Client: The target is bacterial small ribosomal subunit protein uS17: MTDKIRTVQGRVISDKMDKSFTIAIERKVKHPLLGKFIRRTTKLHVHDENNEARLGDWVEIKECRPVSKTKSWTLVRVVEKATIA

The starting nanobody, numbered sequentially, is: QVQLQESGGGLVQPGGSLRLSCAASGSTSNIINMGWYRQAPGKQREQVATINSFGGTNYADSVKGRFTISRDNAKNTVYLQMNSLKPEDTAVYYCNAIWLDGDGTFWRSWGQGTQVTVSS

This is the structural model for those sequences.
């Protein structure tokens, strides 16, 4: 049985824009030709109406889906704040 | 596009051990996280343990120190070593995987489950 997930968690890797940030979701996979493990990264752009998230925070985000075909993400909460700032 | 197959369940006495296995097939390079959930009769399904592709693990408080999740990346298989089993661990154990498709959609796939019964 396979279900679509509309909420995900990730680390904030950029917060330079007003009311938005970027998260990275990473995984380690074996390269089929090179035979070594490589890091694959998926970046998601996230709306943050109140500028709550900061670089390095671990956040939960949800898919915001109007009738549009374009996927949008919005901040649900900061799960864990960055340890230094 | 990720399929999961569990094995290793059974009947065991309190204090005993079992090792569950979960083999992943299909688009295994897209898997972000794998783990084990369990569901006892009359209860909600609960998370037991998770492991990401970098080897980072997380455990439910009720199993810390007794259960160990591990993975064999070459076989795309995760294991749950269950030690010091208690009657309260009796449940159907489900493997799951979180994975990302080519369109950027996140999915959770579940196995069919394997019964673990701890009884004297």
């Amino acid at each position: 049985m396979t279900d679509k997930i509309r909420t995900v968690q990730g680390r904030v890797i950029s917060d330079k824009m007003d009311k938005s940030f970027t998260i990275a979701i990473e995984r380690k996979v074996k390269h089929p030709l090179l035979g070594k493990f490589i890091r694959r990264t998926t970046k998601l752009h996230v709306h943050d109406e109140n500028n709550e998230a900061r670089l390095g925070d671990w956040v939960e985000i949800k898919e915001c889906r109007p009738v549009s075909k374009t996927k949008s993400w919005t901040l649900v909460r900061v799960v864990e704040k960055a340890t230094i700032a | 596009q990720v399929q999961l197959q569990e094995s290793g369940g059974g009947l065991v006495q309190p204090g005993g051990s079992l090792r569950l296995s979960c083999a992943a097939s299909g688009s295994t390079s897209n898997i972000i996280n794998m783990g084990w959930y369990r569901q006892a009769p009359g209860k909600q399904r609960e998370q037991v343990a998770t492991i990401n592709s970098f080897g980072g693990t997380n455990y439910a408080d009720s199993v810390k120190g007794r259960f160990t999740i591990s993975r064999d990346n070459a076989k795309n298989t995760v294991y749950l070593q269950m030690n010091s089993l208690k009657p309260e661990d009796t449940a159907v154990y489900y493997c799951n995987a979180i994975w990302l498709d080519g369109d950027g959609t996140f999915w959770r796939s579940w196995g069919q489950g394997t019964q673990v019964t701890v009884s004297s």

Consultant: All structures and binding effects here are computed estimates, untested by experiment.

Client: If the binder takes L100A/G104L/R108T/S109T, is that worth keeping?

Consultant: No, predicted binding declines sharply. In the starting design, our incumbent, these CDR3 positions differ in role: L100 rests on target T42, R108 pairs backbones with target D3 and leans on I5, S109 hydrogen-bonds to target T2, and G104 has no steady partner. The mutant has no reliable pose, so no single edit can be blamed.

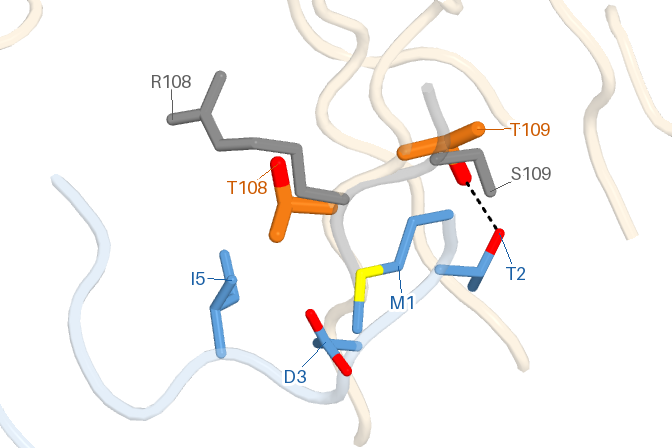
R108T/S109T near target T2, D3 and I5, with old side chains gray, new ones orange and the target blue. In every panel, a dashed line is a polar contact in that particular model; the text goes by what most predictions agree on, which may be fewer bonds.

Client: Is binding preserved, improved or reduced following I98W/T105V/W107Y/S109H?

Consultant: Greatly reduced in the prediction, with no trustworthy placement. Incumbent I98 touches target I5, W107 lies along target T2, D3 and K4, and T105 hydrogen-bonds to target K71. Valine cannot make that side-chain bond, while the other edits may disturb the fit along the target's N-terminal segment.

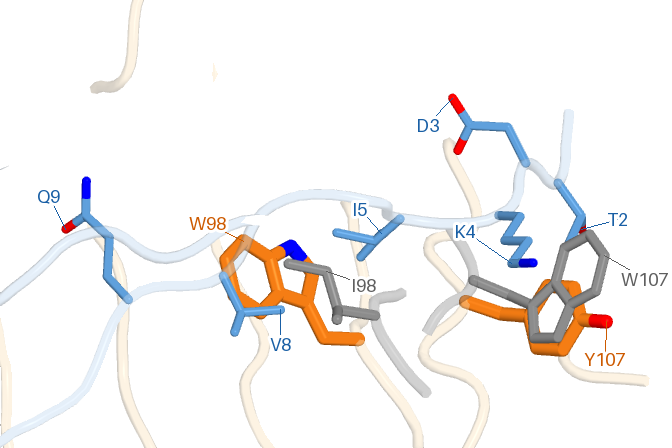
W107Y/I98W beside target T2, D3, K4, I5 and V8.

Client: Is binding worse or better with S29W/N30Y/F106L/S109H?

Consultant: Far worse, as modeled, and the pose is uncertain. In the incumbent's CDR1, S29 makes a backbone hydrogen bond to target R27, which N30 only grazes. Binder F106 pairs backbones with target I5 and nestles among V8, I25, L44 and W73. Leucine may fit that hydrophobic patch less well, though it is not tested alone.

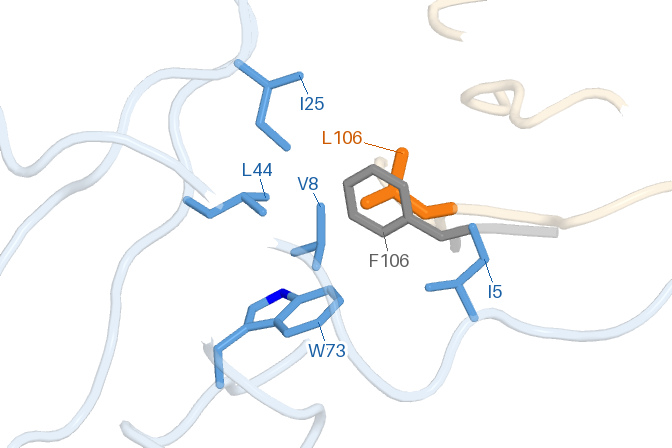
F106L among target I5, V8, I25, L44 and W73.

Client: Would S29K/F106L/R108G be worth adopting?

Consultant: No, expected binding falls steeply, with no dependable pose. The binder again loses its ring at 106, and glycine removes the side chain that meets target I5. The new lysine may also be unwelcome beside positively charged target R27.

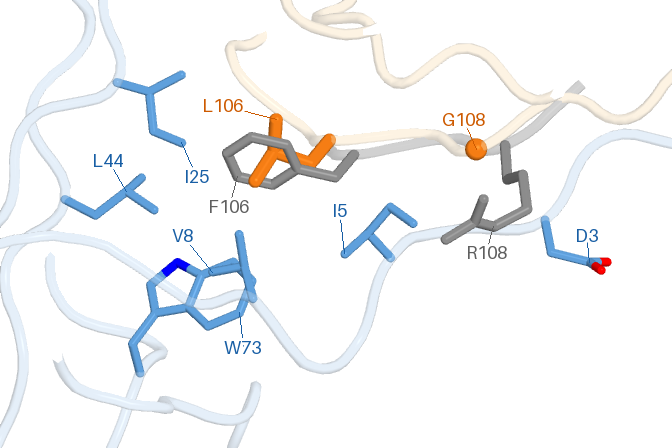
F106L/R108G near target D3, I5, V8 and W73.

Client: Does L100S/W107F/R108H preserve, improve or reduce binding?

Consultant: It reduces predicted binding greatly, leaving the placement unresolved. Serine offers target T42 less nonpolar surface than leucine does, and phenylalanine is smaller than the tryptophan covering target T2 through K4. Keeping an aromatic at 107 is not enough in this combination.

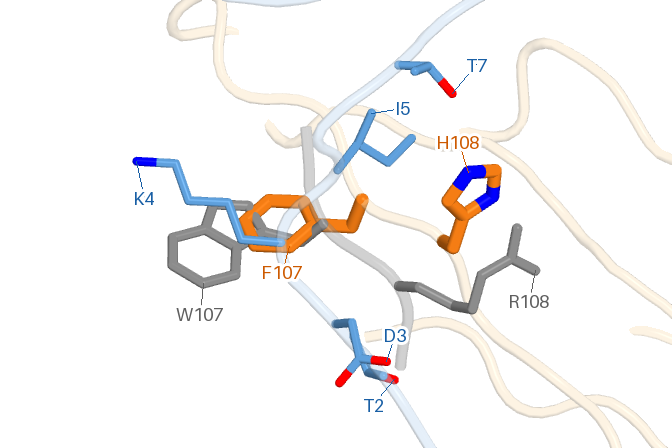
W107F/R108H alongside target T2, D3, K4 and I5.

Client: Worse or better with F106Y/W107E/S109Q?

Consultant: Much worse in the model, which finds no convincing pose. Tyrosine brings a hydroxyl to the ring that occupies the target's hydrophobic patch, and glutamate replaces a broad ring with a negative charge near target D3. Either could be costly, as could lengthening binder S109.

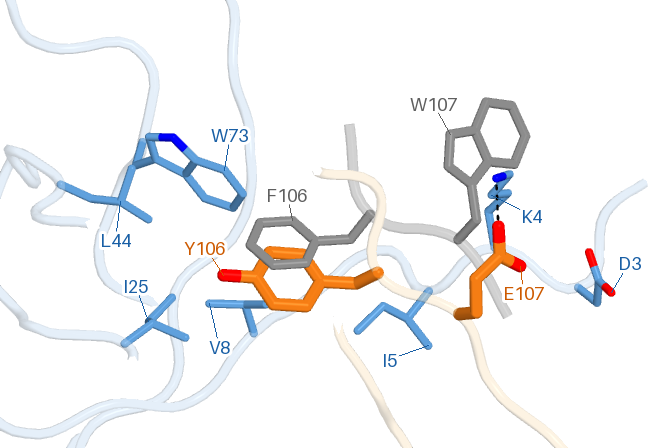
F106Y/W107E near target D3, K4, V8, L44 and W73.

Client: Is F54V/L100I/T105D worth keeping?

Consultant: Not especially; predicted binding barely changes, so the incumbent stays. In CDR2, F54 spreads over target E26, R27, K28 and R39, whereas valine just brushes E26, and neighboring binder S53 loses target K28. I100 retains target T42. D105 forms salt bridges with target K4 and K71, so a gain there may offset the CDR2 losses.

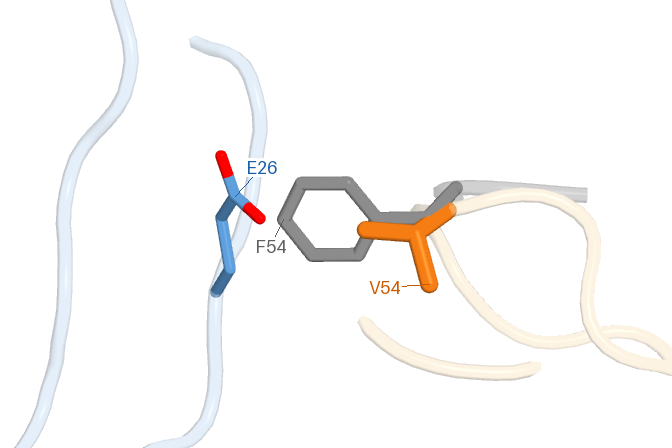
F54V near target E26, with the old binder superimposed on the new pose.

Client: Is binding preserved, improved or reduced by G104E/R108Y/S109N?

Consultant: Heavily reduced, by prediction, and no pose is credible enough to read. The edits replace the binder side chains meeting target I5 and T2. G104 has no steady contact to lose, but glycine may permit a loop shape that glutamate resists.

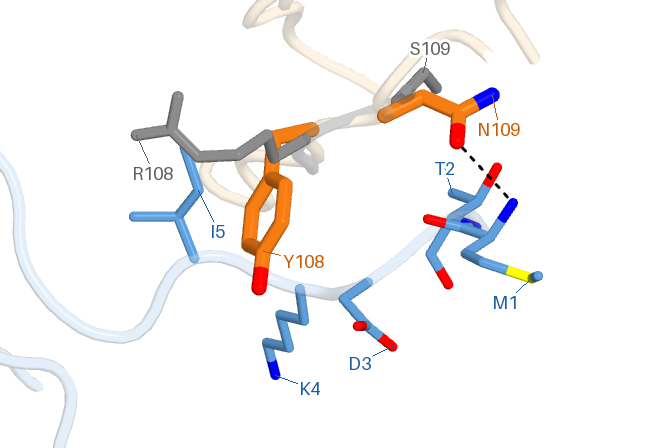
R108Y/S109N along target M1 through I5.

Client: Is it worse or better with I32V/R108G/S109D?

Consultant: Worse, as computed. V32 in CDR1 still touches target I25, D109 keeps the hydrogen bond to target T2, and G108 keeps the backbone pairing with target D3 but loses I5. Target R27 trades its bond with binder S29 for one with N30. Smaller side chains at 32 and 108 may leave the packing thinner.

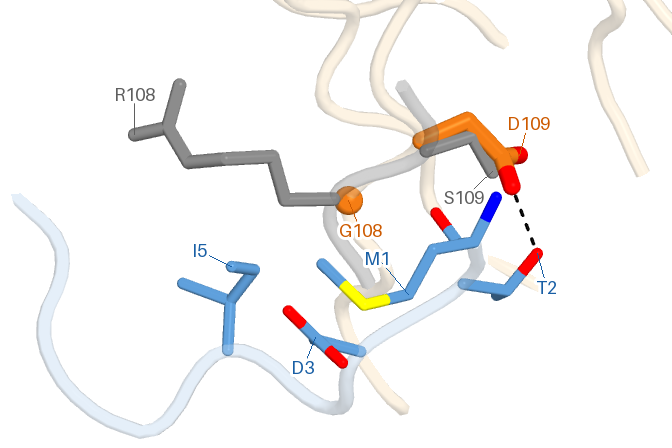
R108G/S109D beside target T2, D3 and I5.

Client: Would you keep S53T/N58Q/T105D?

Consultant: Yes, predicted binding improves, and this becomes the incumbent. T53 keeps serine's hydrogen bond to the backbone of target K28 and adds contact with R27, plausibly through its extra methyl. Position 58 has no steady contact either way. D105 again bridges target K4 and K71, despite the like charge of target E63 nearby. Charge pairing probably helps, but the edits share the credit.

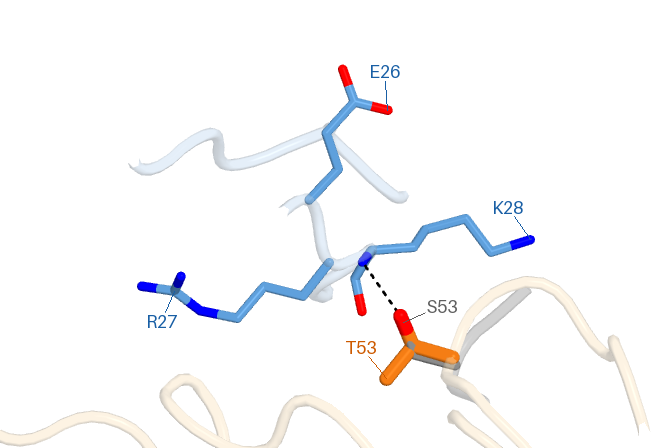
S53T next to target E26, R27 and K28.

Client: Does binding hold, improve or drop after S29N/T53Y/F54I/S109L?

Consultant: It drops sharply in the prediction. Y53 loses the hydrogen bond to target K28, I54 keeps only target E26 and R39, and L109 swaps the bond to target T2 for contact with M1. Binder framework residue N73 also leaves target F37. CDR1 gains hydrogen bonds to target R27, K28 and K30, apparently without compensating.

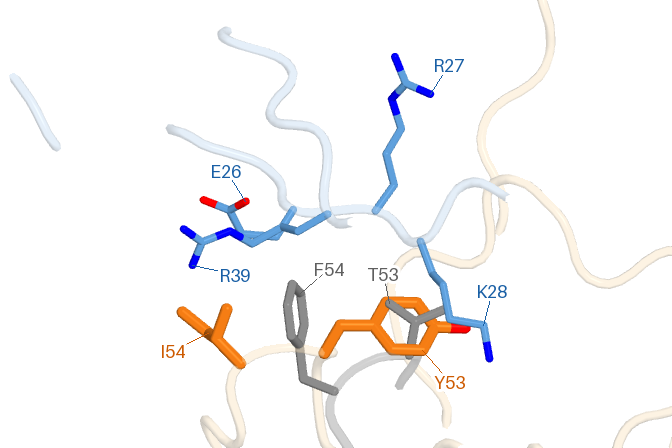
T53Y/F54I facing target E26, R27, K28 and R39.

Client: Is binding worse or better with S29K/F54W/S109V?

Consultant: Considerably worse, as modeled. K29 loses the backbone bond to target R27 and only skims target V29. W54 keeps target K28 and R39 but gives up E26 and R27, so a larger ring buys no broader contact here. V109 lacks the hydroxyl that bonded to target T2.

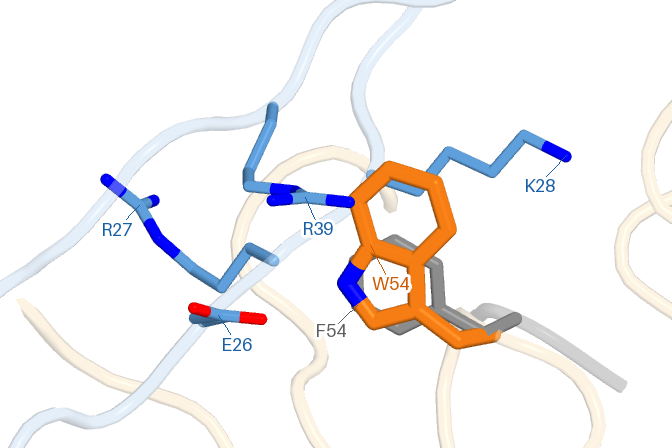
F54W near target E26, R27, K28 and R39.

Client: Should T53G/L100N/R108M/S109Y be carried forward?

Consultant: No, expected binding declines greatly, and the model cannot place the binder with confidence. Glycine removes the side chain engaging target R27 and K28, asparagine makes the contact with target T42 polar, and tyrosine is much bulkier than the serine beside target T2. Their separate effects are unknown.

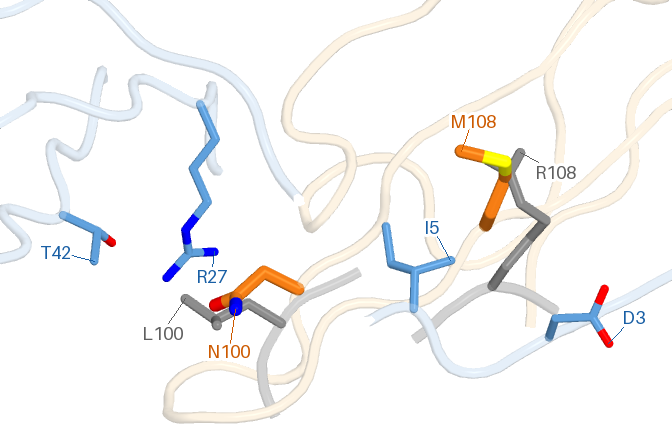
R108M/L100N near target D3, I5, R27 and T42.

Client: Is binding preserved, improved or reduced following F54L/D105G/R108N?

Consultant: Strongly reduced, the prediction says. L54 retains only target K28, and G105 loses the salt bridges to target K4 and K71. N108 keeps the backbone pairing with target D3, adds another hydrogen bond to it and touches I5. The losses at 54 and 105 therefore seem the likelier causes.

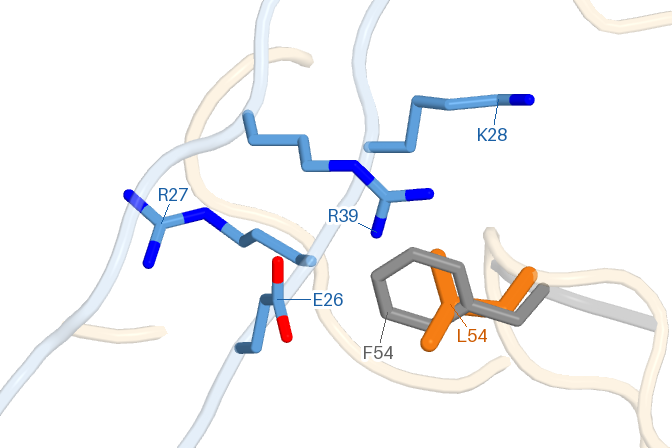
F54L by target E26, R27, K28 and R39.

Client: Worse or better with S29D/I98M/L100I/D103Y?

Consultant: Better, as computed, making this the new incumbent. D29 keeps serine's contacts with target R27 and V29, and its charge may suit this basic stretch. Flexible, nonpolar M98 reaches target V8 as well as I5. I100 holds target T42, while Y103, like the aspartate before it, only grazes target K71. Binder N30 gains a hydrogen bond to target R27, and G104 a backbone bond to target K71. No one edit is isolated.

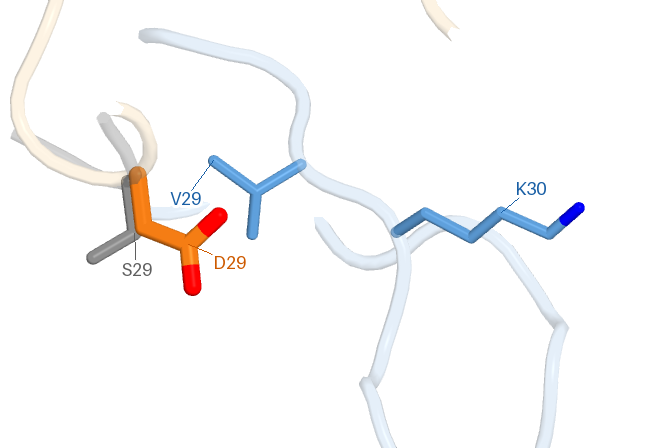
S29D beside target V29 and K30.

Client: Is I31T/T53D/I100R/F106N worth adopting?

Consultant: No, predicted binding falls a long way, with no reliable pose. Incumbent I31 hardly meets target R27, but T53 bonds to target K28, I100 rests on target T42 and F106 occupies the hydrophobic patch. Polar asparagine seems poorly suited to that patch, and arginine may be repelled by the target's basic surface.

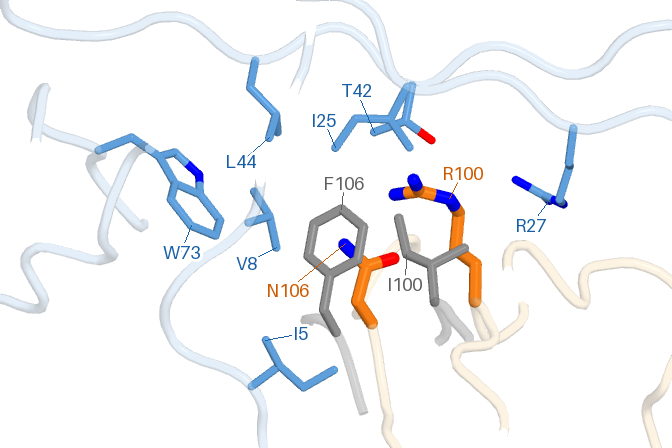
F106N/I100R near target V8, I25, R27, T42 and W73, with the mutant superimposed on the incumbent's pose.

Client: Does I31F/G104D/D105T/R108K preserve, improve or reduce binding?

Consultant: It reduces modeled binding. F31 stays marginal, and K108 keeps arginine's contacts with target D3 and I5. However, D104 loses the backbone bond to target K71, and T105 replaces the salt bridges with a hydrogen bond to K71, suggesting that moving the acid along the loop is no substitute. Binder D29 also loses its contacts, and framework W110 its bond to target D3.

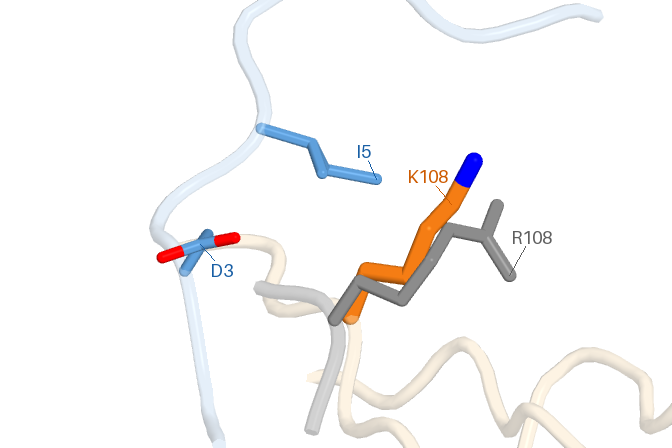
R108K beside target D3 and I5.

Client: Is binding worse or better with N33R/G56F/D101E?

Consultant: Worse, by prediction. None of these binder positions, one in each CDR, steadily touches the target before or after. Yet binder G104 loses its bond to target K71, and W110 its bond to target D3. The loops may shift indirectly, but the contacts do not show why.

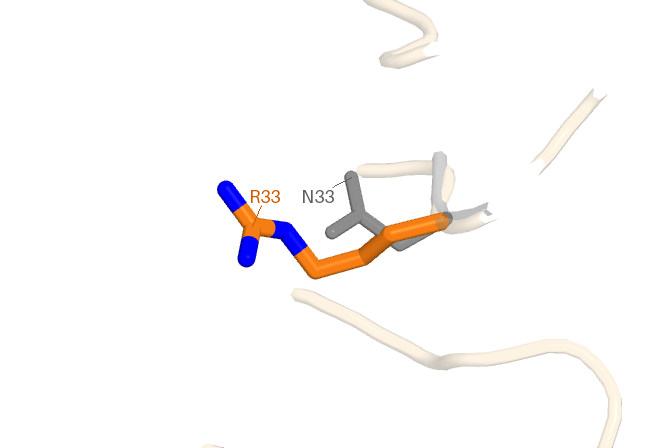
N33R, with no target residue close enough to draw.

Client: Which design is best overall?

Consultant: The incumbent, carrying S29D/S53T/N58Q/I98M/L100I/D103Y/T105D. It is predicted to bind better than the start, with moderate confidence in its interface: QVQLQESGGGLVQPGGSLRLSCAASGSTDNIINMGWYRQAPGKQREQVATINTFGGTQYADSVKGRFTISRDNAKNTVYLQMNSLKPEDTAVYYCNAMWIDGYGDFWRSWGQGTQVTVSS

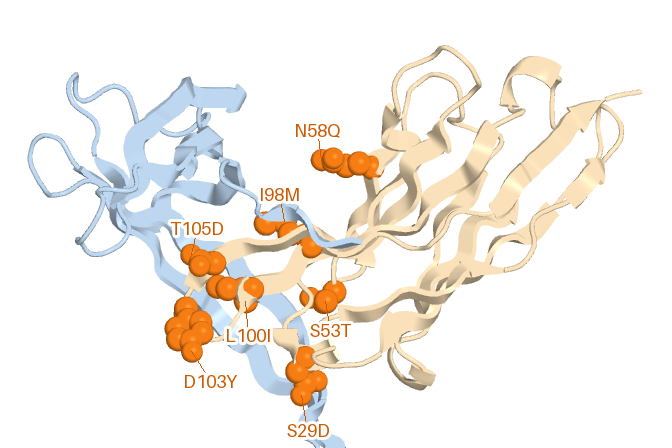
The final complex, target pale blue and binder pale orange, with side chains that differ from the start as orange spheres.

Client: What does this target want from a binder?

Consultant: The predictions favor a CDR3 that pairs backbones with the target's N-terminal segment through binder 106 and 108, continued by framework W110. They favor phenylalanine at 106 in the patch of target V8, I25, L44 and W73, tryptophan at 107, arginine at 108 and a small hydroxyl at 109. Every mutant altering those side chains fares worse, though always with several edits at once.

They also favor aspartate at binder 105 between target K4 and K71, glycine at 104, and aliphatic side chains at 32, 98 and 100. Along target E26 through V29, they prefer threonine at binder 53 and phenylalanine at 54, and accept serine or aspartate at 29.

The predictions argue against polar replacements at 100 and 106, lysine at 29 and bulk at 109. Even positions without direct contacts cannot be assumed free to change.